The target was a DUF924 domain-containing protein from Shewanella.

Target sequence: MNNFLNQWFDIYDKGNGVELESLTNDVKLQWFDLLQLAKAEKLNAWNKCPPGRLSLILLFGPVAYLLKDNDKALHEEAKLLCIEGIRKGFDSQLKLVQRRCFYDPLFYSSKAEDHRLLLLLLKGMESQASEDEKKAWFTWFTQASSIR

Starting minibinder sequence: SIPRDIVGNPDVQADLDYFGWRVTAARLLAEPPDGDDTTYTLDLTVIDNRGNRLERTFTMTFDENLRLKFVNIARAAGSTDDN

Predicted starting complex, target first:
């Protein structure tokens, strides 16, 4: 899980997100294999800590989407992992960029109550943002505020 | 009391309902510092929809109209619950 998160954030930080075109063939194969293990419930222990849960959220959400291996059930699973992680206080233990990615399922939810919670949580992140991070935080908060 | 008033706030109740939590105890851990925003930190004991007892620390900021502006939920210090 630490290797996966290092790969994800190395790409994320450079391109303001992770795009299919940013993935080497080796990374695509590694992430596809991880996603299959997660879908087969071989990585359930990752849910027990904040970085592990974040990794599963990213695998079932954006990784599955990028690799064209997604469906509605995987999207809902990523959202359930996110919400349960918030109940556990796992998001509050993550660095700023990691918290933003932890909330990724709420950005794409169709439910107004999920977006209301997202706005509250993102606003709470403002005090966590260093001077170098304020611009990124403002972009995320503005993006979330435009969802209706 | 301050904890009861905060827990009774409609925005706070909406968040508790979202998580399926019912509060059974609340304790104030910190009042707002001198400043513009009103921020309270509460140690809440909640019962979830499966009957599990959990302890969580809520840090909440309210505006001048008592609307919740942000929330942060953390595992309470010394908590032994299963999450």
């Amino acid at each position: 899980m630490n290797n996966f998160l290092n790969q994800w954030f190395d790409i994320y930080d450079k391109g303001n997100g992770v795009e299919l075109e940013s993935l080497t063939n080796d990374v695509k194969l590694q992430w596809f294999d991880l996603l299959q293990l997660a879908k087969a419930e071989k990585l359930n222990a990752w849910n027990k800590c904040p970085p592990g849960r974040l990794s599963l959220i990213l695998l079932f959400g954006p990784v599955a989407y990028l690799l064209k291996d997604n469906d509605k059930a995987l999207h809902e699973e990523a959202k359930l992992l996110c919400i349960e992680g918030i109940r556990k206080g796992f998001d509050s233990q993550l660095k700023l960029v990691q918290r933003r990615c932890f909330y990724d399922p709420l950005f794409y939810s169709s439910k107004a109550e999920d977006h209301r919670l997202l706005l509250l949580l993102l606003k709470g992140m403002e005090s966590q943002a260093s001077e170098d991070e304020k611009k990124a935080w403002f972009t995320w908060f503005t993006q979330a505020s435009s969802i209706r | 009391s301050i904890p009861r008033d905060i827990v009774g706030n409609p925005d706070v109740q909406a968040d508790l309902d979202y998580f399926g939590w019912r509060v059974t105890a609340a304790r104030l851990l910190a009042e707002p510092p001198d400043g513009d925003d009103t921020t309270y930190t509460l140690d809440l004991t909640v019962i979830d929809n499966r009957g599990n007892r959990l302890e969580r620390t809520f840090t909440m900021t309210f505006d001048e109209n008592l609307r919740l502006k942000f929330v942060n939920i953390a595992r309470a210090a010394g908590s032994t619950d299963d999450n």

All structures and binding outcomes described here were computed, and none was measured.

## Mutant 1: V71S

V71S, compared with the starting design as the first reference, was predicted to reduce affinity. Val71, on the binder's fourth strand, had rested against target Leu120, whereas the mutant could not be placed reliably on the target. A small, polar serine probably suited this leucine-rich surface poorly.

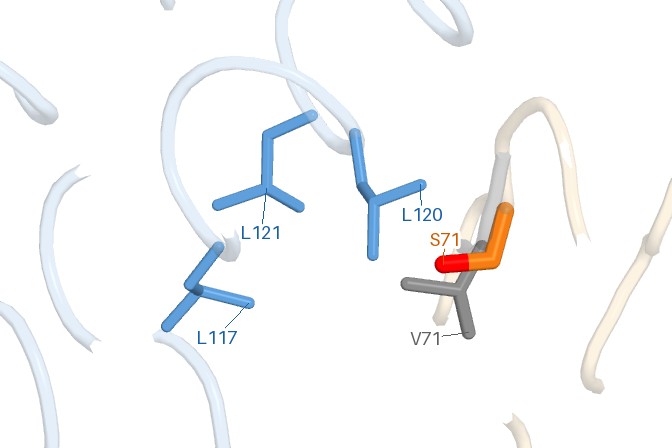
V71S near target Leu117, Leu120 and Leu121, with the old side chain in gray, the new one in orange and target residues in blue. The close-ups each come from a single predicted structure, whose polar contacts are dashed; the text goes by what most predictions agree on, which may be fewer bonds.

## Mutant 2: D11W

Against the reference, D11W was predicted to yield a poorer binder. Asp11, in the binder's second helix, had hydrogen-bonded through its backbone to target Arg116. The mutant had no dependable binding position, possibly because a bulky, uncharged indole was hard to accommodate beside that arginine.

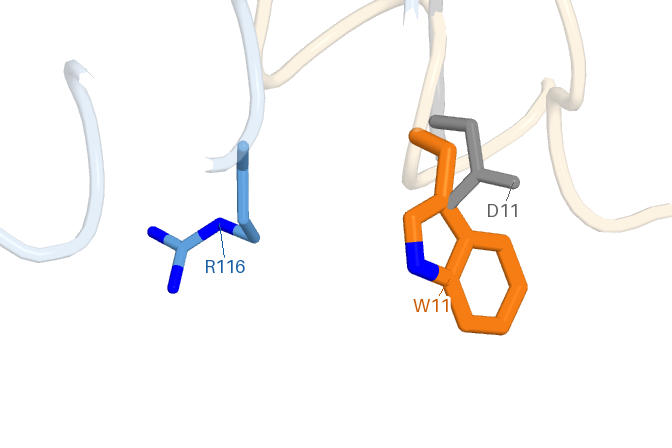
D11W beside target Arg116.

## Mutant 3: D15E and Y18R

Following D15E and Y18R, the binder was expected to bind less tightly. In its second helix, Asp15 had formed a salt bridge with target Arg116, while Tyr18 lay against target Ile83, Glu113, Asp114 and Leu117 and hydrogen-bonded to Asp114. The mutant's placement was uncertain, and either the longer acid or the loss of the aromatic ring could have been responsible.

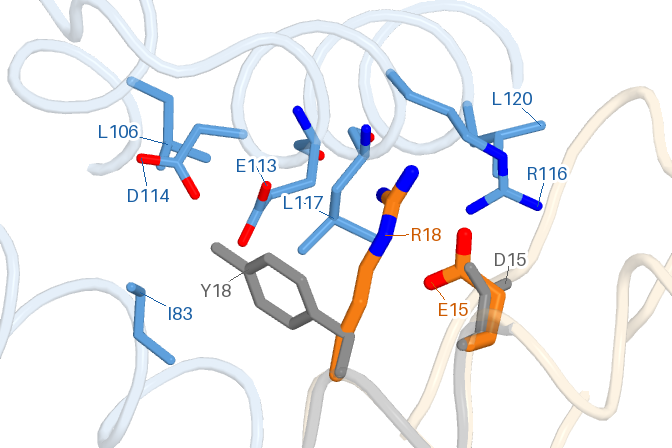
D15E and Y18R overlaid on the reference pose, with target Ile83, Asp114, Arg116 and Leu117.

## Mutant 4: I73L

The I73L mutant looked, in prediction, like a worse binder than the reference. Ile73, on the binder's fourth strand, had used its backbone to hydrogen-bond to target Ser92. Isoleucine favors strands more than leucine does and may have steadied this segment, but no reliable complex emerged to support that idea. The starting design remained the reference.

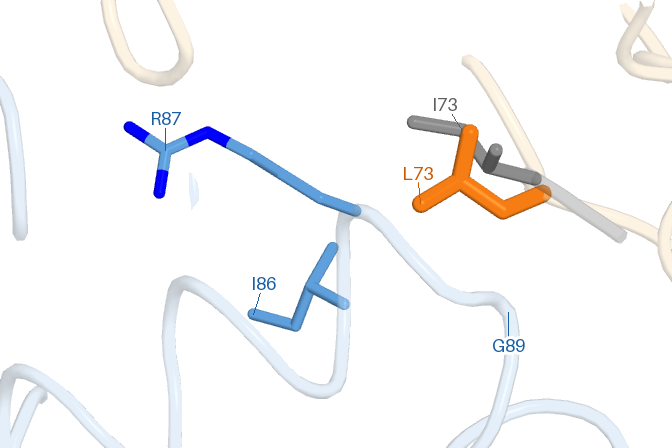
I73L overlaid on the reference pose, near target Ile86, Arg87 and Gly89.

## Mutant 5: V71L

Set against the reference, V71L was computed to bind far more tightly. Where binder Val71 had simply leaned on target Leu120, Leu71 formed a backbone-to-backbone hydrogen bond with it. The longer hydrophobic side chain may have seated the strand more favorably on the target helix, consistent with the loss seen for serine. This mutant became the reference.

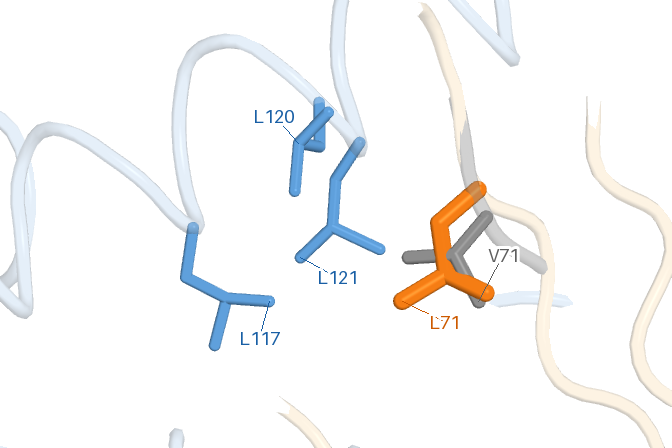
V71L among target Leu117, Leu120 and Leu121.

## Mutant 6: F70A

F70A, compared with the new reference, was predicted to enhance affinity greatly. Binder Phe70 had contacted target Lys123 and Gly124, and alanine kept only Lys123. Its neighbor Leu71, however, now reached target Leu121, while binder Asp82 lost a backbone hydrogen bond to target Lys88. Removing the ring plausibly let the fourth strand settle closer to the hydrophobic surface. F70A was carried forward with V71L.

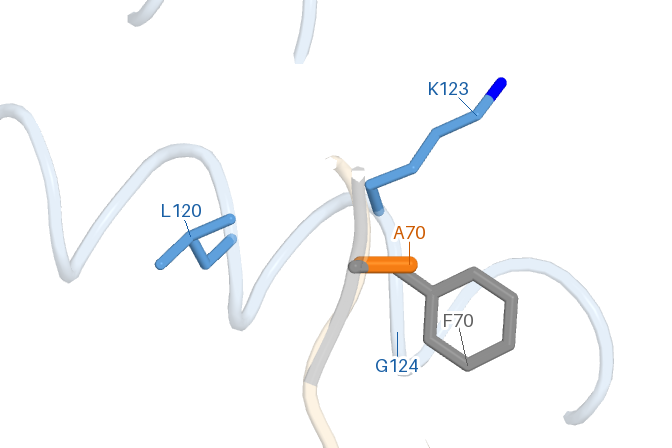
F70A beside target Leu120, Lys123 and Gly124.

## Mutant 7: Y18L and R56E

Together, Y18L and R56E were predicted to leave a far poorer binder, with no well-defined position on the target. Leucine could not reproduce the hydrogen bond from binder Tyr18 to target Asp114. Arg56, on the binder's third strand, had bonded to the backbone of target Arg87 and lain against Lys88, and glutamate lacks its hydrogen-bond donors. Either loss may have contributed.

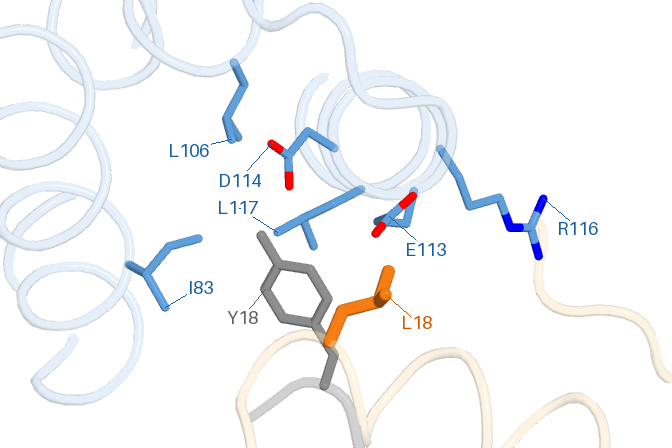
Y18L near target Ile83, Glu113, Asp114 and Leu117.

## Mutant 8: K69E and D82Q

After K69E and D82Q, the binder was expected to bind about as tightly as the reference. Position 69, on its fourth strand, only grazed target Leu119, Leu120 and Lys123 with either charge. Binder loop residue 82 lost a marginal contact with target Lys88, whose backbone gained a hydrogen bond from binder Arg75. Both substituted positions appeared peripheral, and neither change was kept.

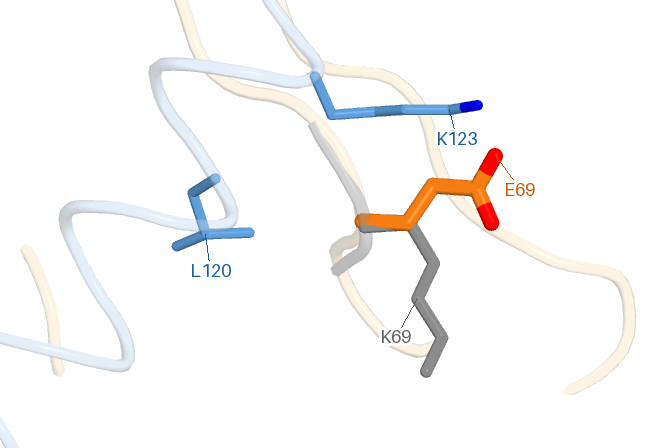
K69E near target Leu120 and Lys123.

## Mutant 9: R56Q

Relative to the reference, R56Q was computed to bind more weakly. Glutamine preserved the hydrogen bond to the backbone of target Arg87 but no longer lay against Lys88. Binder Ile73 also lost its bond to target Ser92. New contacts, from binder Tyr18 to target Asp114 and from binder Arg75 to target Lys88, apparently did not compensate, suggesting that arginine's reach mattered as well as its hydrogen bonding.

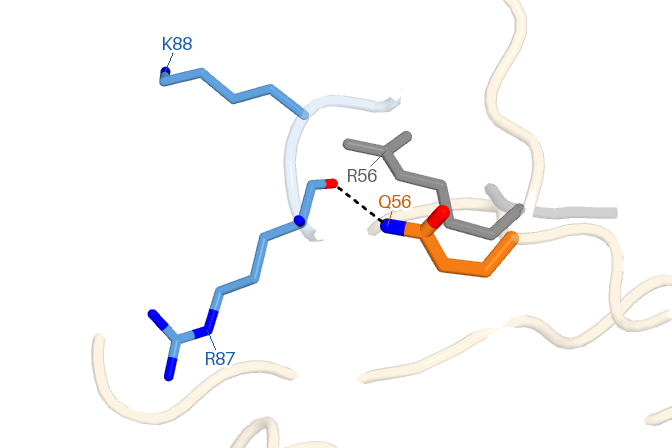
R56Q beside target Arg87 and Lys88.

## Mutant 10: Y18L and R56Y

The mutant carrying Y18L and R56Y was modelled as a far worse binder than the reference. It sat differently on the target, with binder Leu18 only brushing target Leu119 and binder Tyr56 only brushing target Lys123. Both positions had left their former partners, suggesting that one or both original residues helped set the binder's orientation.

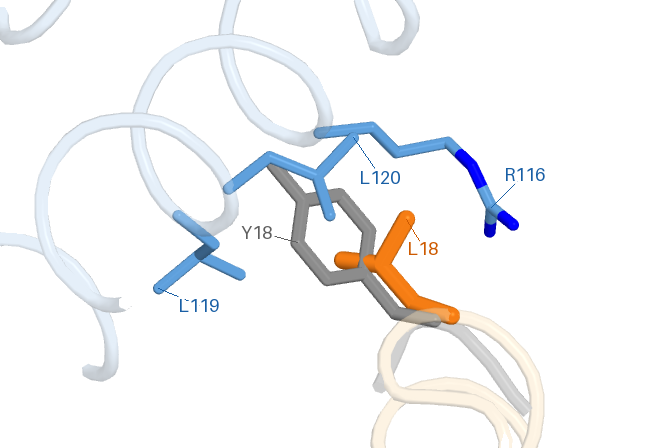
Y18L with the reference binder overlaid on the new pose, near target Arg116, Leu119 and Leu120.

## Mutant 11: T57R and K69T

T57R with K69T was predicted to roughly preserve affinity. Position 57, on the binder's third strand, made no lasting target contact before or after, and Thr69 skimmed target Leu119, Leu120 and Lys123 as lysine had. Binder Arg75 again bonded to the backbone of target Lys88 without evident benefit. The reference was unchanged.

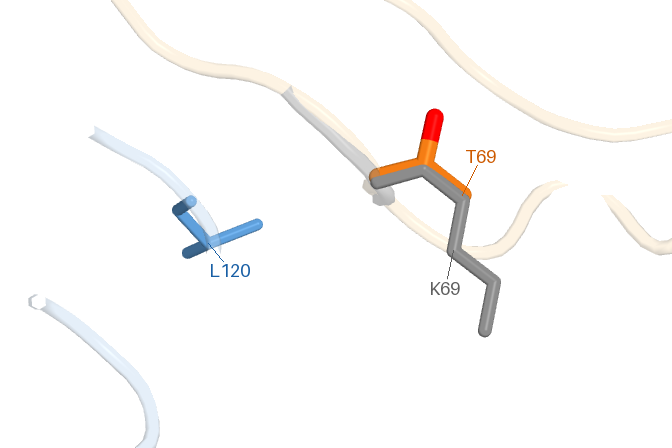
K69T near target Leu120.

## Mutant 12: L71M

Against the reference, L71M was predicted to leave binding essentially unchanged. Methionine retained both the backbone hydrogen bond and the packing with target Leu120, although the contact with Leu121 lapsed. The site thus seemed to accept either of the longer hydrophobic side chains. Leucine was retained.

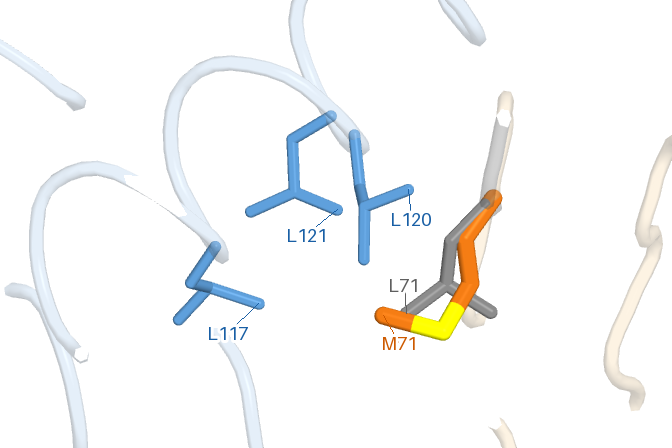
L71M among target Leu117, Leu120 and Leu121.

## Mutant 13: N72D and R75W

Following N72D and R75W, the binder was expected to bind far less tightly. On its fourth strand, Asp72 turned a hydrogen bond with target Arg99 into a salt bridge. Binder Arg75 had lightly touched target Lys88, Gly89 and Gln93, while tryptophan touched only Lys88. These contacts did not readily explain so large a loss; the cost of burying a charge or fitting an indole may have contributed.

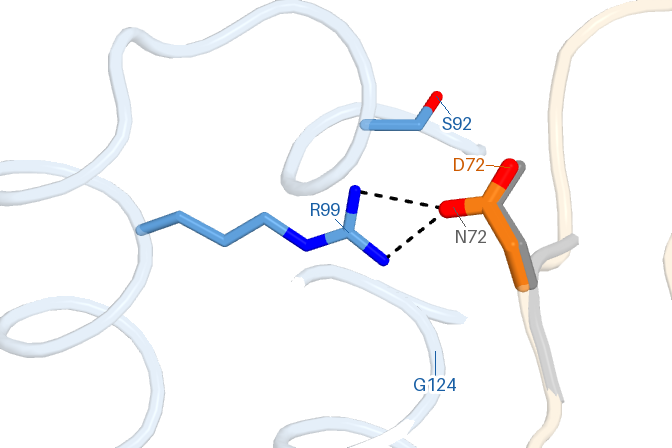
N72D near target Ser92, Arg99 and Gly124.

## Mutant 14: Y18K and K69D

With Y18K and K69D, the mutant looked far worse than the reference in predicted binding, and its placement was unresolved. Lysine lacked the flat ring that binder Tyr18 had laid against target Ile83, Glu113 and Leu117. Because binder position 69 had tolerated glutamate, Y18K was the likelier cause, although it was not tested alone.

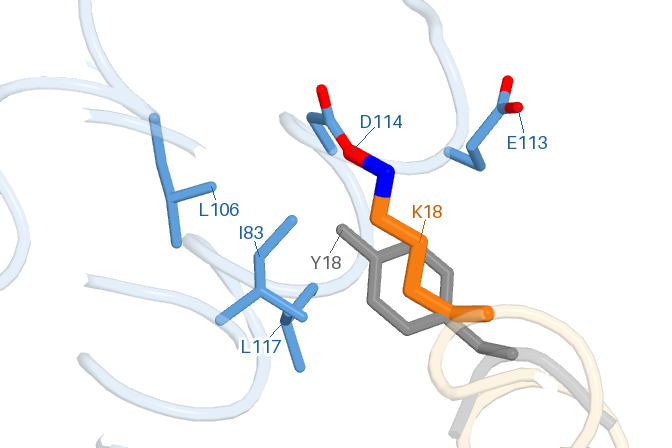
Y18K near target Ile83, Glu113, Asp114 and Leu117.

## Mutant 15: D15E and W21Y

Versus the reference, the combination of D15E and W21Y was computed to bind far more weakly. Binder Asp15 had paired with target Arg116, and Trp21, in a binder loop, had rested on target Arg87. Both substitutions were conservative, yet no trustworthy complex resulted. The length of the acid or the breadth of the ring may have mattered, but their effects were not separated.

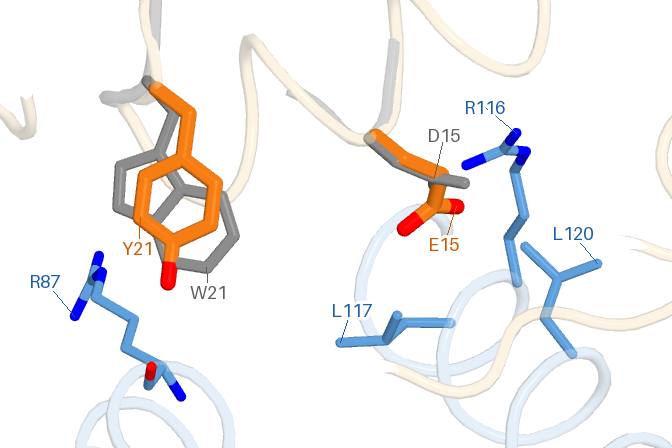
D15E and W21Y overlaid on the reference pose, with target Arg87, Arg116, Leu117 and Leu120.

## Mutant 16: P32N and K69T

P32N with K69T was predicted to enhance affinity over the reference. Position 32, on the binder's first strand, made no persistent target contact in either form. Binder Thr69 still grazed target Leu120 and Lys123, and binder Arg75 gained a hydrogen bond to the backbone of target Lys88. Both K69T and that bond had appeared earlier without benefit, so the contacts did not explain the gain. Replacing proline may have regularized the strand, but P32N was never tested alone. Both substitutions entered the reference.

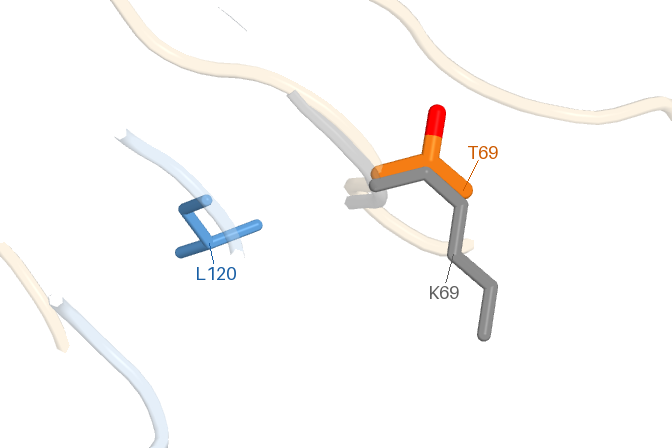
K69T beside target Leu120.

## Mutant 17: R75F

Against this reference, R75F was predicted to give a far poorer binder. Binder Arg75 had donated a hydrogen bond to the backbone of target Lys88, whereas phenylalanine, whose ring has no donor, made no stable contact. Together with the earlier tryptophan mutant, this suggested that the site preferred a flexible, polar side chain to an aromatic one.

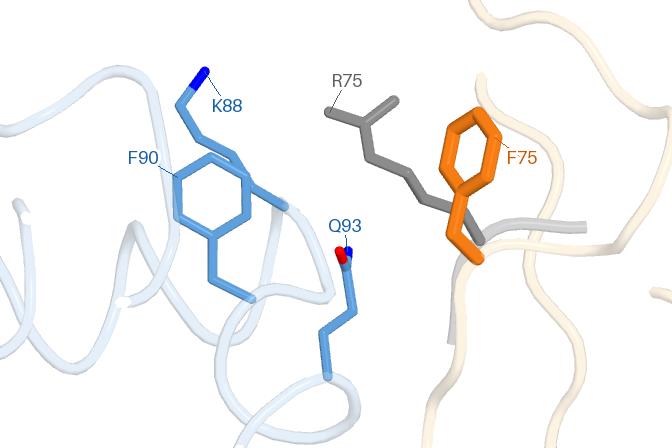
R75F near target Lys88, Phe90 and Gln93.

## Mutant 18: Y18N

After Y18N, the binder was expected to bind far less tightly. Asparagine made a backbone hydrogen bond to target Arg87 but gave up tyrosine's packing and its bond to target Asp114. The losses spread: binder Asp11, Phe19 and Leu71 lost interactions with target Arg116, Leu117 and Leu120, respectively. This single substitution suggested that Tyr18 helped hold the wider interface in place.

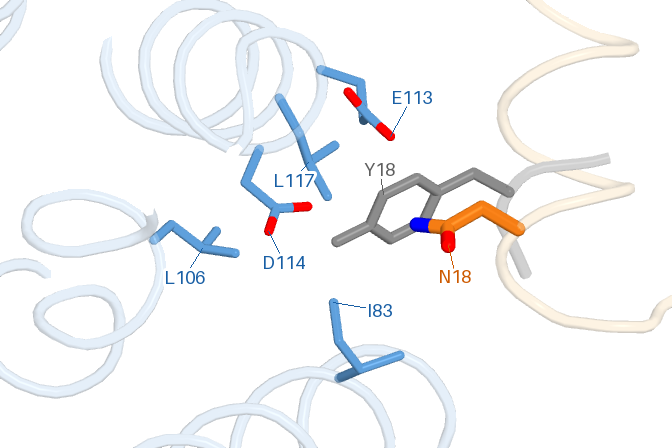
Y18N near target Ile83, Glu113, Asp114 and Leu117.

## Mutant 19: T69W

The T69W mutant was modelled as neither a better nor a worse binder than the reference. Tryptophan made fuller contact with target Lys123, and the backbone of binder Asp82 regained its bond to target Lys88. Extra contact at the rim apparently added little, and the substitution was not kept.

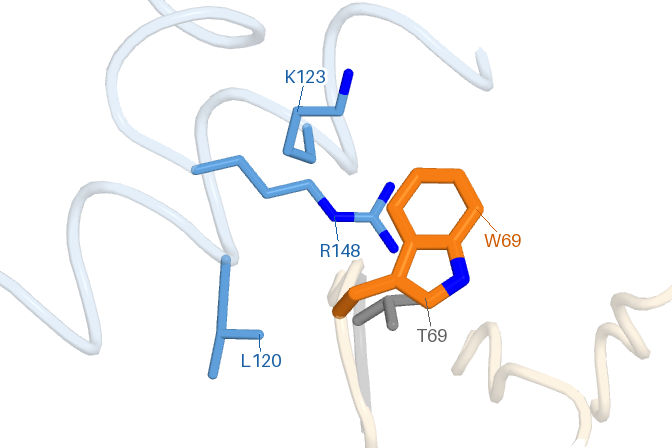
T69W near target Leu120, Lys123 and Arg148.

## Final design and target preferences

The best design was mutant 16, which carried P32N, K69T, F70A and V71L. It was predicted to bind far better than the starting design, with a confidently modelled interface.

Final sequence: SIPRDIVGNPDVQADLDYFGWRVTAARLLAENPDGDDTTYTLDLTVIDNRGNRLERTFTMTFDENLRLTALNIARAAGSTDDN

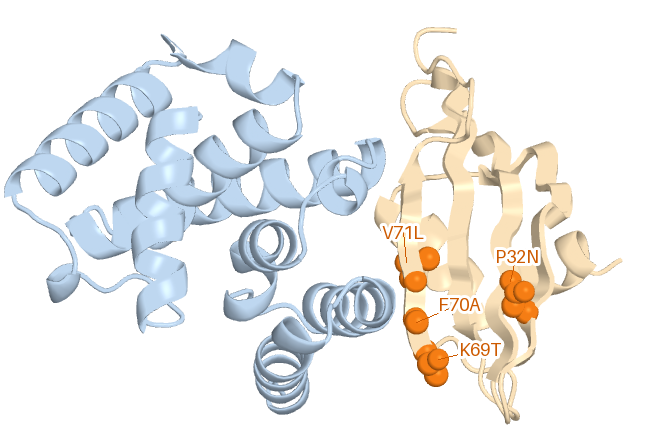
The final complex, with the target in pale blue, the binder in pale orange and side chains that differ from the start as orange spheres.

The predictions favored an aromatic anchor on the binder's second helix. Tyr18 and Phe19 covered target Ile83 and Leu117, with the tyrosine also bonding to target Asp114, and every mutant that replaced Tyr18 fared worse. Nearby, binder Asp15 and the backbone of Asp11 engaged target Arg116, while binder Trp21 lay against target Arg87.

On the binder's fourth strand, the predictions favored a small residue at position 70 beside leucine or methionine at 71, with Leu68 also meeting target Leu120. Binder Asn72 and the backbone of Ile73 supplied hydrogen bonds to target Arg99 and Ser92, respectively. Arginine was preferred at binder positions 56 and 75, where it reached the backbone of target Arg87 and Lys88. Binder position 69 tolerated varied size and charge.

The predictions disfavored tryptophan at binder position 11, glutamine at 56, serine at 71, leucine at 73 and aromatic residues at 75. D15E, W21Y and N72D also warranted caution, although each appeared only alongside another substitution.